# Mutating a minibinder against a DUF234 domain-containing protein

The target is a DUF234 domain-containing protein from an unclassified Syntrophus, possibly just one domain of it. Its site combines a helical face, bearing hydrophobic and acidic side chains, with an exposed strand edge and nearby loops.

Target sequence: MWIAETFDQFVAAAYEEVCREKCFSLMKEGRMAFTAIGRWWDRNEEADIVALDEEGGTAWFGECKWSRNKVGIDVYEDLVRKAGLVTWRAGVRRDRFILFSRSGFTEAMTARALQDGVLLK

Starting binder, 82 residues: RKMTREELIKELLKLAEEYDELEKKLKEKYGGKEYFVLYSPTDGEDPPSKFDPDFDEDFNYMANRLRSLLKRGIEVRRKLAQ

Here is the predicted structure of the unmutated complex.
């Protein structure tokens, strides 16, 4: 139903804002560095979190999953694909990744995150 | 003073509708190309307009309003959980 769908989308968007607030906490802890944070959009593509470190030349990309399902490798790989579409300092920046999950992460994703240096929250 | 559960639910639904309408307007006006909605971590929570010279004052206003609606929604949901 239109009203139910609108409400669910708002709840998911609010969760994204909570996740961005957690990124500020990570910056205070020295785990992330950025000079700007928000979201990215390119026509039919969206990334929930983009955090740009203009001084260090790093872009962080994140997804915020408000779902009963555990976050798996498919979500991460889709985010990596989207990061390749982002034009800010393309080809010369370093890309870092963070995933937020309501319900946790699959074992495969946890192993992949350790391998790739992905932050899981 | 203290809002009832019913009043909080009504406010949350109103916020959701306002957010949806404003996000649609923003996407309709600016969604034909890549855009960022960015905020500074050091000052207030206004978007830093310096990242894209093609964006204007209306964009910054809408982006700030979208975030304000989300923050109020978070507050309302927290009260509902009490």
């Amino acid at each position: 139903m239109w009203i139910a769908e609108t409400f669910d989308q708002f709840v998911a968007a609010a969760y994204e804002e909570v996740c961005r607030e957690k990124c500020f906490s990570l910056m205070k802890e020295g785990r992330m560095a950025f000079t700007a944070i928000g979201r990215w959009w390119d026509r039919n593509e969206e990334a929930d979190i983009v955090a740009l470190d203009e001084e260090g030349g790093t872009a962080w990309f994140g997804e915020c999953k408000w779902s009963r399902n555990k976050v798996g490798i498919d979500v991460y790989e889709d985010l990596v694909r989207k990061a390749g579409l982002v034009t800010w300092r393309a080809g010369v920046r370093r890309d870092r990744f963070i995933l937020f999950s309501r319900s946790g992460f699959t074992e495969a994703m946890t192993a992949r995150a350790l391998q790739d240096g992905v932050l899981l929250k | 003073r203290k809002m009832t559960r019913e009043e909080l639910i009504k406010e949350l639904l109103k916020l959701a509708e306002e957010y949806d309408e404003l996000e649609k307007k923003l996407k309709e006006k600016y969604g034909g190309k890549e855009y960022f909605v960015l905020y500074s971590p050091t000052d207030g929570e206004d978007p830093p307009s310096k990242f894209d010279p093609d964006f204007d004052e209306d964009f910054n206003y809408m982006a700030n309003r979208l975030r304000s609606l989300l923050k109020r929604g978070i507050e309302v949901r927290r009260k509902l959980a009490q």

The binder lays two helices against the helical face and pairs its strand with target residues 37–41. All structures and outcomes here are computed, and none has been confirmed by experiment. Each variant is compared with the baseline, the best design so far.

## G31→A + E34→D + L69→V

This variant is expected to be a weaker binder. Binder E34 hydrogen-bonds to target W40 and T87; the shorter aspartate loses those bonds and puts its charge near the target's acidic D42. Binder A31 makes no lasting contact, while V69 settles against target F10. Position 34 is the likeliest culprit, though it is not tested alone.

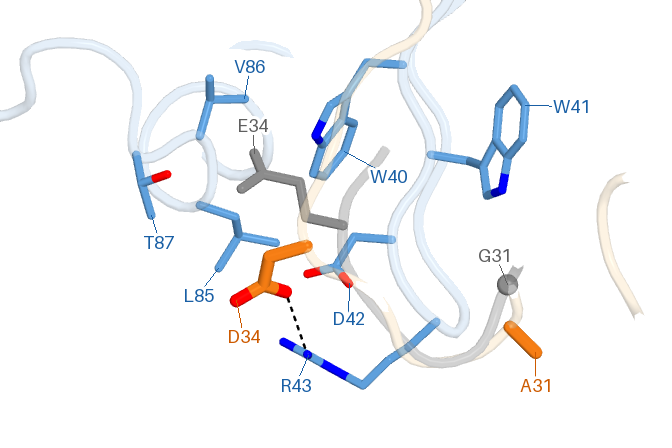
E34→D and G31→A near target W40, D42, R43 and T87, with old side chains gray, new ones orange and target residues blue. The close-ups each come from a single predicted structure, whose polar contacts are dashed; the text follows the consensus of the predictions, so the two can differ.

## D20→S + V37→I + F51→N

A stronger binder is expected, and this becomes the baseline. Binder S20 only grazes target T6, which aspartate lay against, and N51 gives up phenylalanine's contacts with target A36 and E54. Binder I37 keeps the backbone pairing with target R39. These contacts do not explain the gain, and no single mutation can be credited.

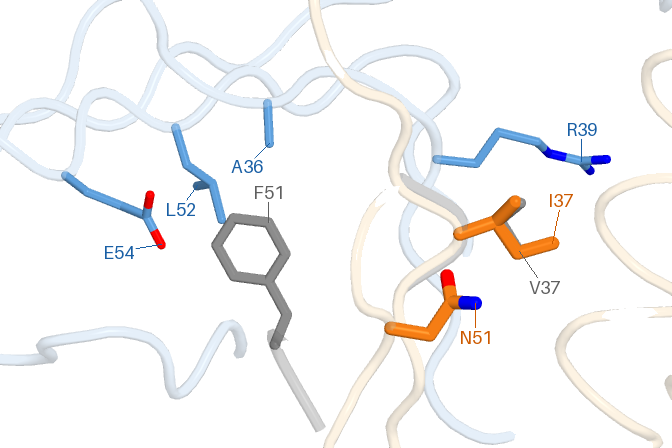
V37→I and F51→N with target A36, R39, L52 and E54.

## S40→N

Predicted binding is essentially unchanged, so serine stays. It brushes target F24 and T35, and asparagine brushes only T35, suggesting that this loop position contributes little.

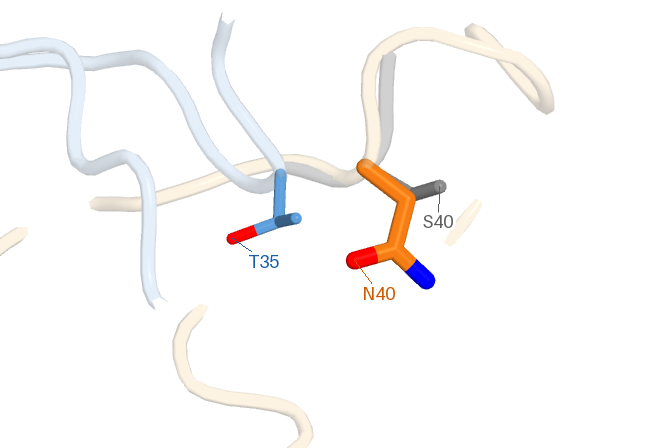
S40→N beside target T35.

## F36→Y

This variant is expected to bind about as well as the baseline, which stands. Both rings rest against target W40 and V86. Tyrosine trades target V50 for W88 and hydrogen-bonds to the W88 backbone, an apparently even exchange.

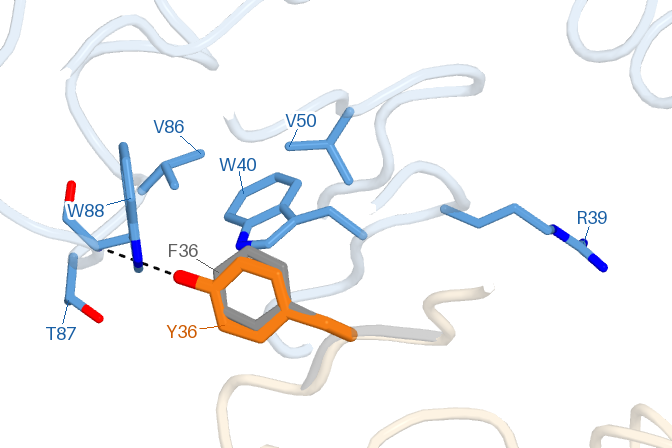
F36→Y among target W40, V50, V86 and W88.

## E23→Q + G31→M + E34→Y

The expected result is a weaker binder. Neutral Q23 loses the binder's salt bridge to target R39, and M31 finds no stable partner. Binder Y34 lies against target W41 but forfeits glutamate's hydrogen bonds to W40 and T87. Losing either glutamate could account for the decline.

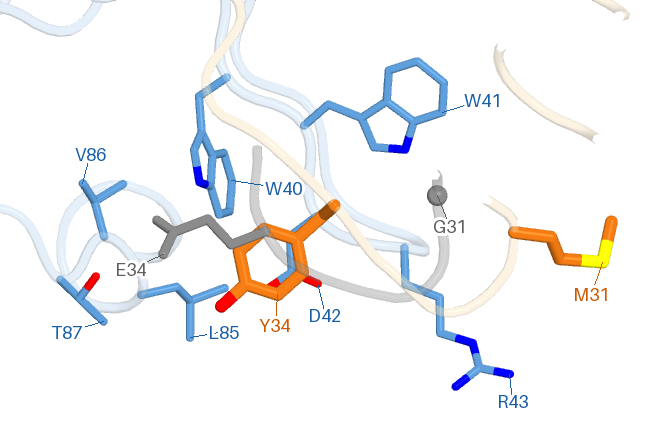
E34→Y and G31→M near target W40, W41, R43 and T87.

## P48→I

Isoleucine is expected to make a stronger binder and is carried forward. Neither residue holds a consistent contact with the target in this comparison. Removing proline's backbone constraint may let the loop settle differently, but the contacts offer no explanation.

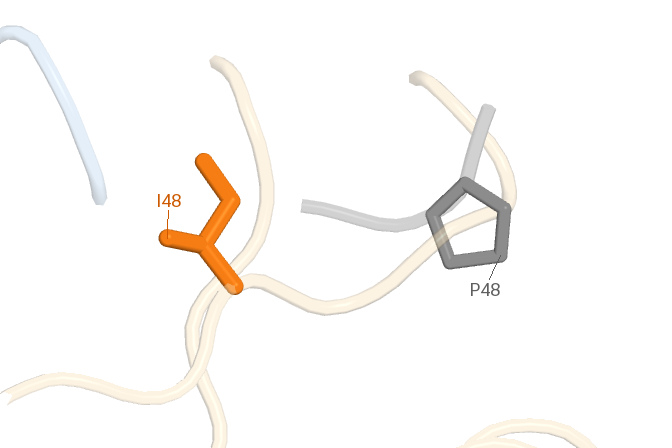
P48→I, with the old binder laid onto the new pose and no target residue close enough to draw.

## K50→Y

The variant is expected to be a stronger binder and becomes the baseline. Binder K50 forms a salt bridge with target E54. Tyrosine hydrogen-bonds to that same glutamate and also lies against target L52 and W88. It probably suits this mixed surface by pairing a polar tip with a broad hydrophobic ring.

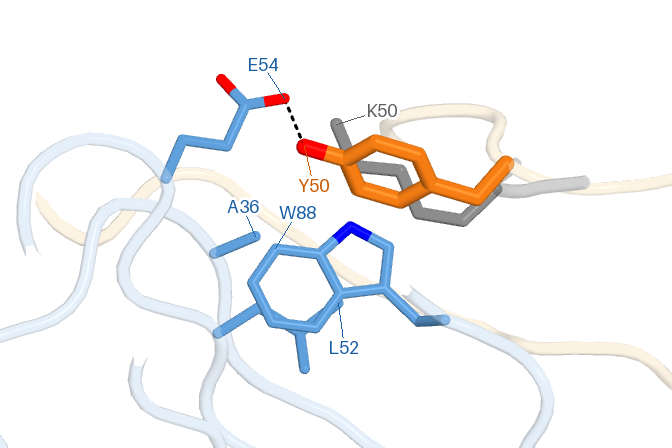
K50→Y with target A36, L52, E54 and W88.

## I48→L

Leucine here is expected to give a weaker binder. In the current baseline, binder I48 nestles against target A36, which leucine scarcely reaches. The two residues are isomers, so shape probably matters more than size.

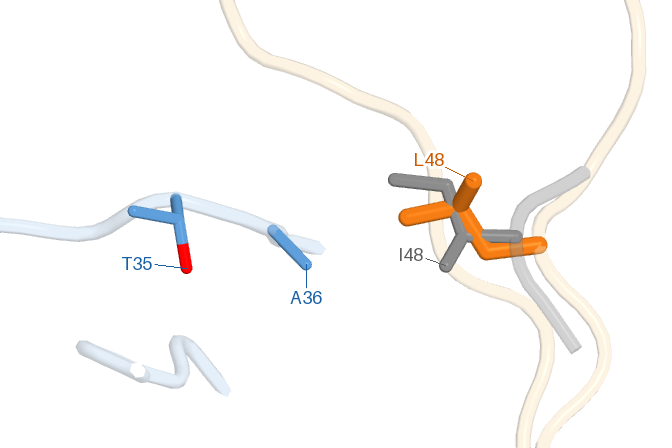
I48→L beside target T35 and A36.

## R67→F

This variant is expected to be a much weaker binder. Binder R67 forms a salt bridge with target E17. Phenylalanine touches that glutamate but cannot balance its charge, and binder L70 loses contact with it too. A nonpolar ring appears to be a poor neighbor for this carboxylate.

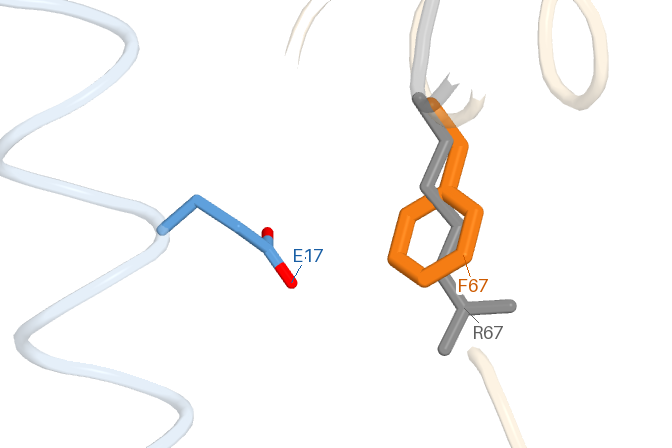
R67→F facing target E17.

## I37→V + Y50→K + R77→M

Little change in binding is expected, and the baseline holds. Binder V37 preserves the contacts with target R39 and W41, while K50 loses all of tyrosine's. At binder position 77, arginine skims target V11 and W66, and methionine skims V11 and A14. Methionine might offset the loss of tyrosine, but its faint contacts do not show how.

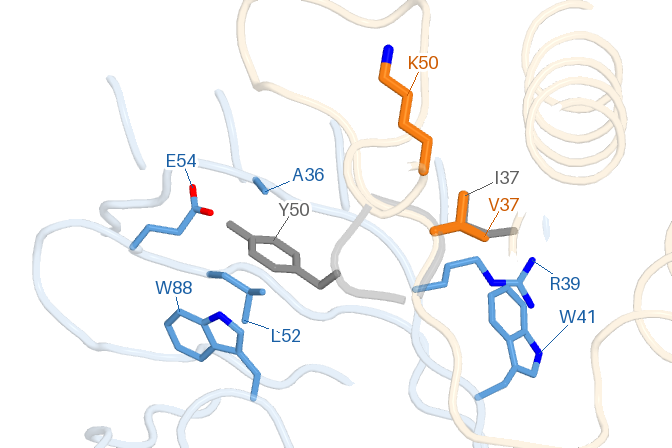
I37→V and Y50→K with target R39, W41, L52, E54 and W88.

## I37→M

Methionine is expected to bind about equally well and is not adopted. It retains the backbone bond to target R39 and the contact with W41, and adds side-chain contact with R39. Binder K27 now sits near that arginine's like charge. Backbone pairing needs no particular side chain, which may explain the tolerance.

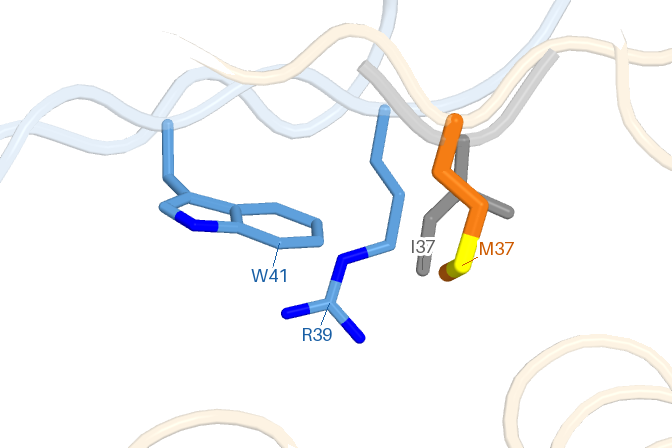
I37→M beside target R39 and W41.

## K33→L

A weaker binder is expected. Lysine and leucine both make only glancing contact with target W41, D42 and R43, so the contacts leave the result unexplained. A charged residue may simply suit this polar rim better.

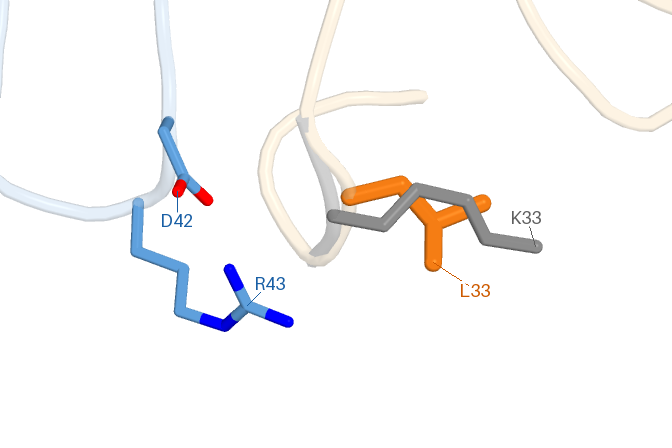
K33→L near target D42 and R43.

## I74→F

The model predicts a much weaker binder. Binder I74 fits against target A14, E17 and V18, whereas phenylalanine keeps only V18. Nearby, binder K71 loses its salt bridges to target E17 and E21. The larger ring probably disturbs the fit between the helices.

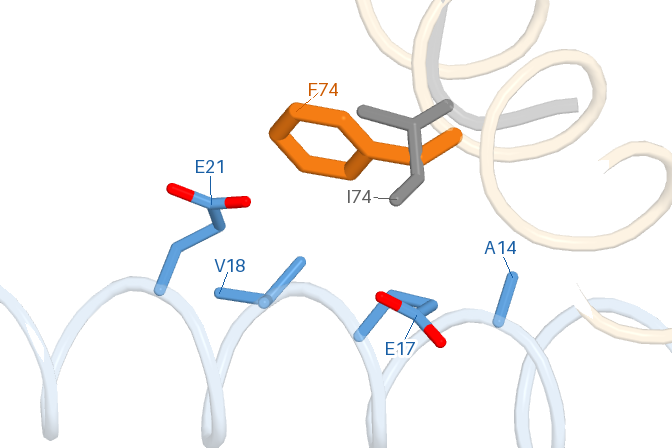
I74→F with target A14, E17, V18 and E21.

## K10→E + I37→V + Y50→K

This combination is expected to be a weaker binder. Binder position 10 has no persistent target contact with either charge, and V37 keeps isoleucine's partners. Binder K50 again surrenders target L52, E54 and W88. That loss is a plausible cause, but the same two reversions are neutral alongside R77→M, so the charge reversal may contribute.

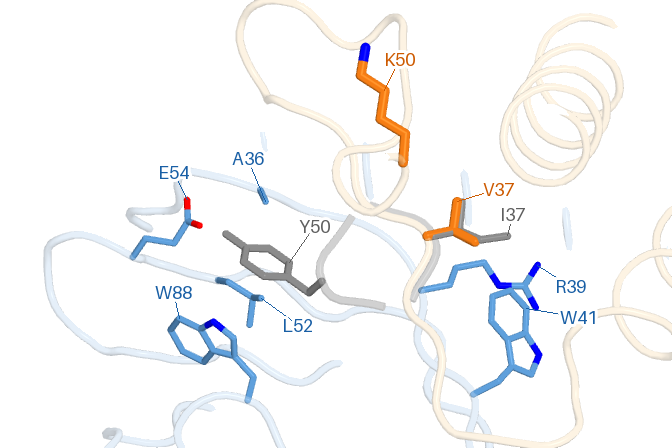
I37→V and Y50→K with target R39, W41, L52, E54 and W88.

## L70→V

Shortening this side chain is expected to yield a weaker binder. Valine keeps target A13 and E17 and picks up A14, but no longer reaches F10. Binder K71 also loses its salt bridge to target E21. Leucine's extra length seems to be needed here.

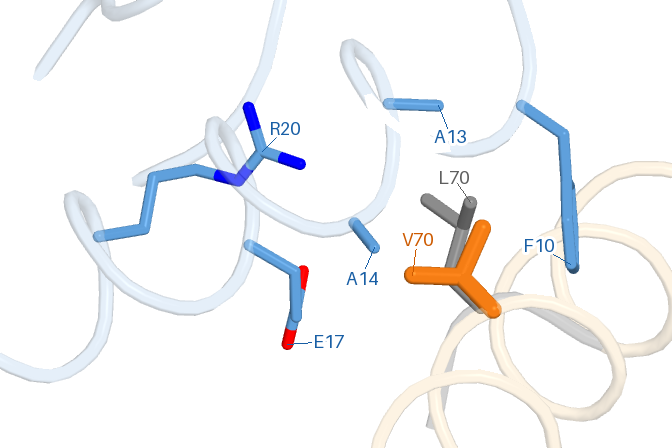
L70→V with target F10, A13, A14 and E17.

## Y39→M

The variant is expected to be a weaker binder. Both residues pair through the backbone with target I37, and methionine adds side-chain contacts with target F24 and I37. These do not explain the decline; tyrosine may help support the binder's own structure.

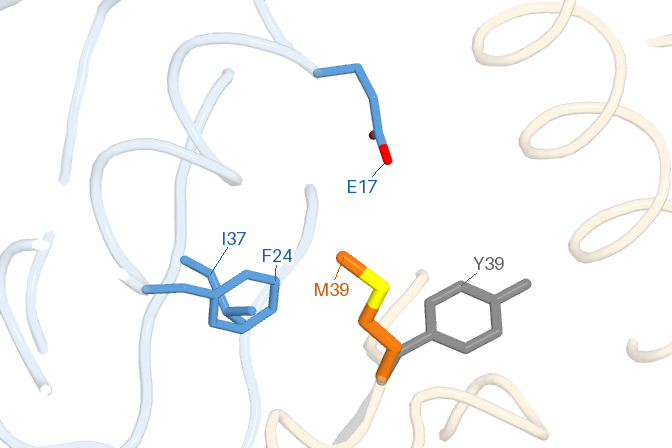
Y39→M near target E17, F24 and I37.

## The final design

The best design carries D20→S + V37→I + P48→I + K50→Y + F51→N. It is expected to be a much stronger binder than the starting design, and its interface is predicted with confidence.

Final sequence: RKMTREELIKELLKLAEEYSELEKKLKEKYGGKEYFILYSPTDGEDPISYNDPDFDEDFNYMANRLRSLLKRGIEVRRKLAQ

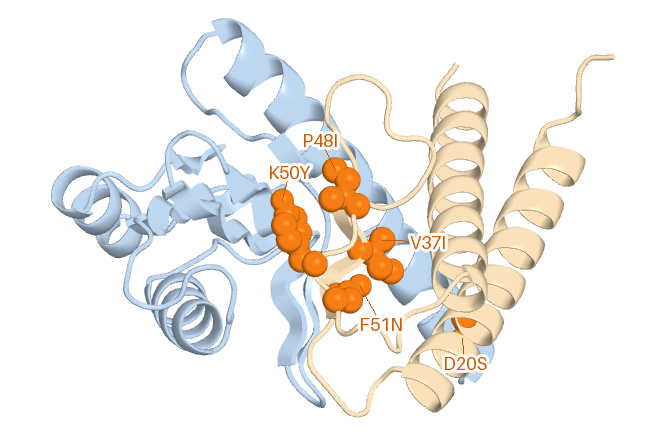
The final complex, with the target pale blue, the binder pale orange and side chains that differ from the start as orange spheres.

## What the target asks of a binder

On the helical face, the predictions favor well-fitted aliphatic side chains: binder L70 reaching target F10, and I74 against A14 and V18. Binder L12, L13, L15, A16 and Y19 cover the patch around target F7 and F10, though they are never varied. Target E17 and E21 call for positive partners, supplied by binder R67 and K71.

Along the strand edge, binder residues 35, 37 and 39 pair with the target backbone. Position 37 accepts several hydrophobic residues, position 36 takes phenylalanine or tyrosine, and position 39 prefers tyrosine to methionine. Binder E23 and E34 appear worth keeping for target R39 and for W40 and T87, respectively, although both are changed only in combinations. In the following loop, the predictions favor isoleucine at 48 and tyrosine at 50, the latter spanning target L52, E54 and W88.

Above all, the predictions argue against phenylalanine at binder positions 67 and 74. They also disfavor valine at 70 and leucine at 33 or 48.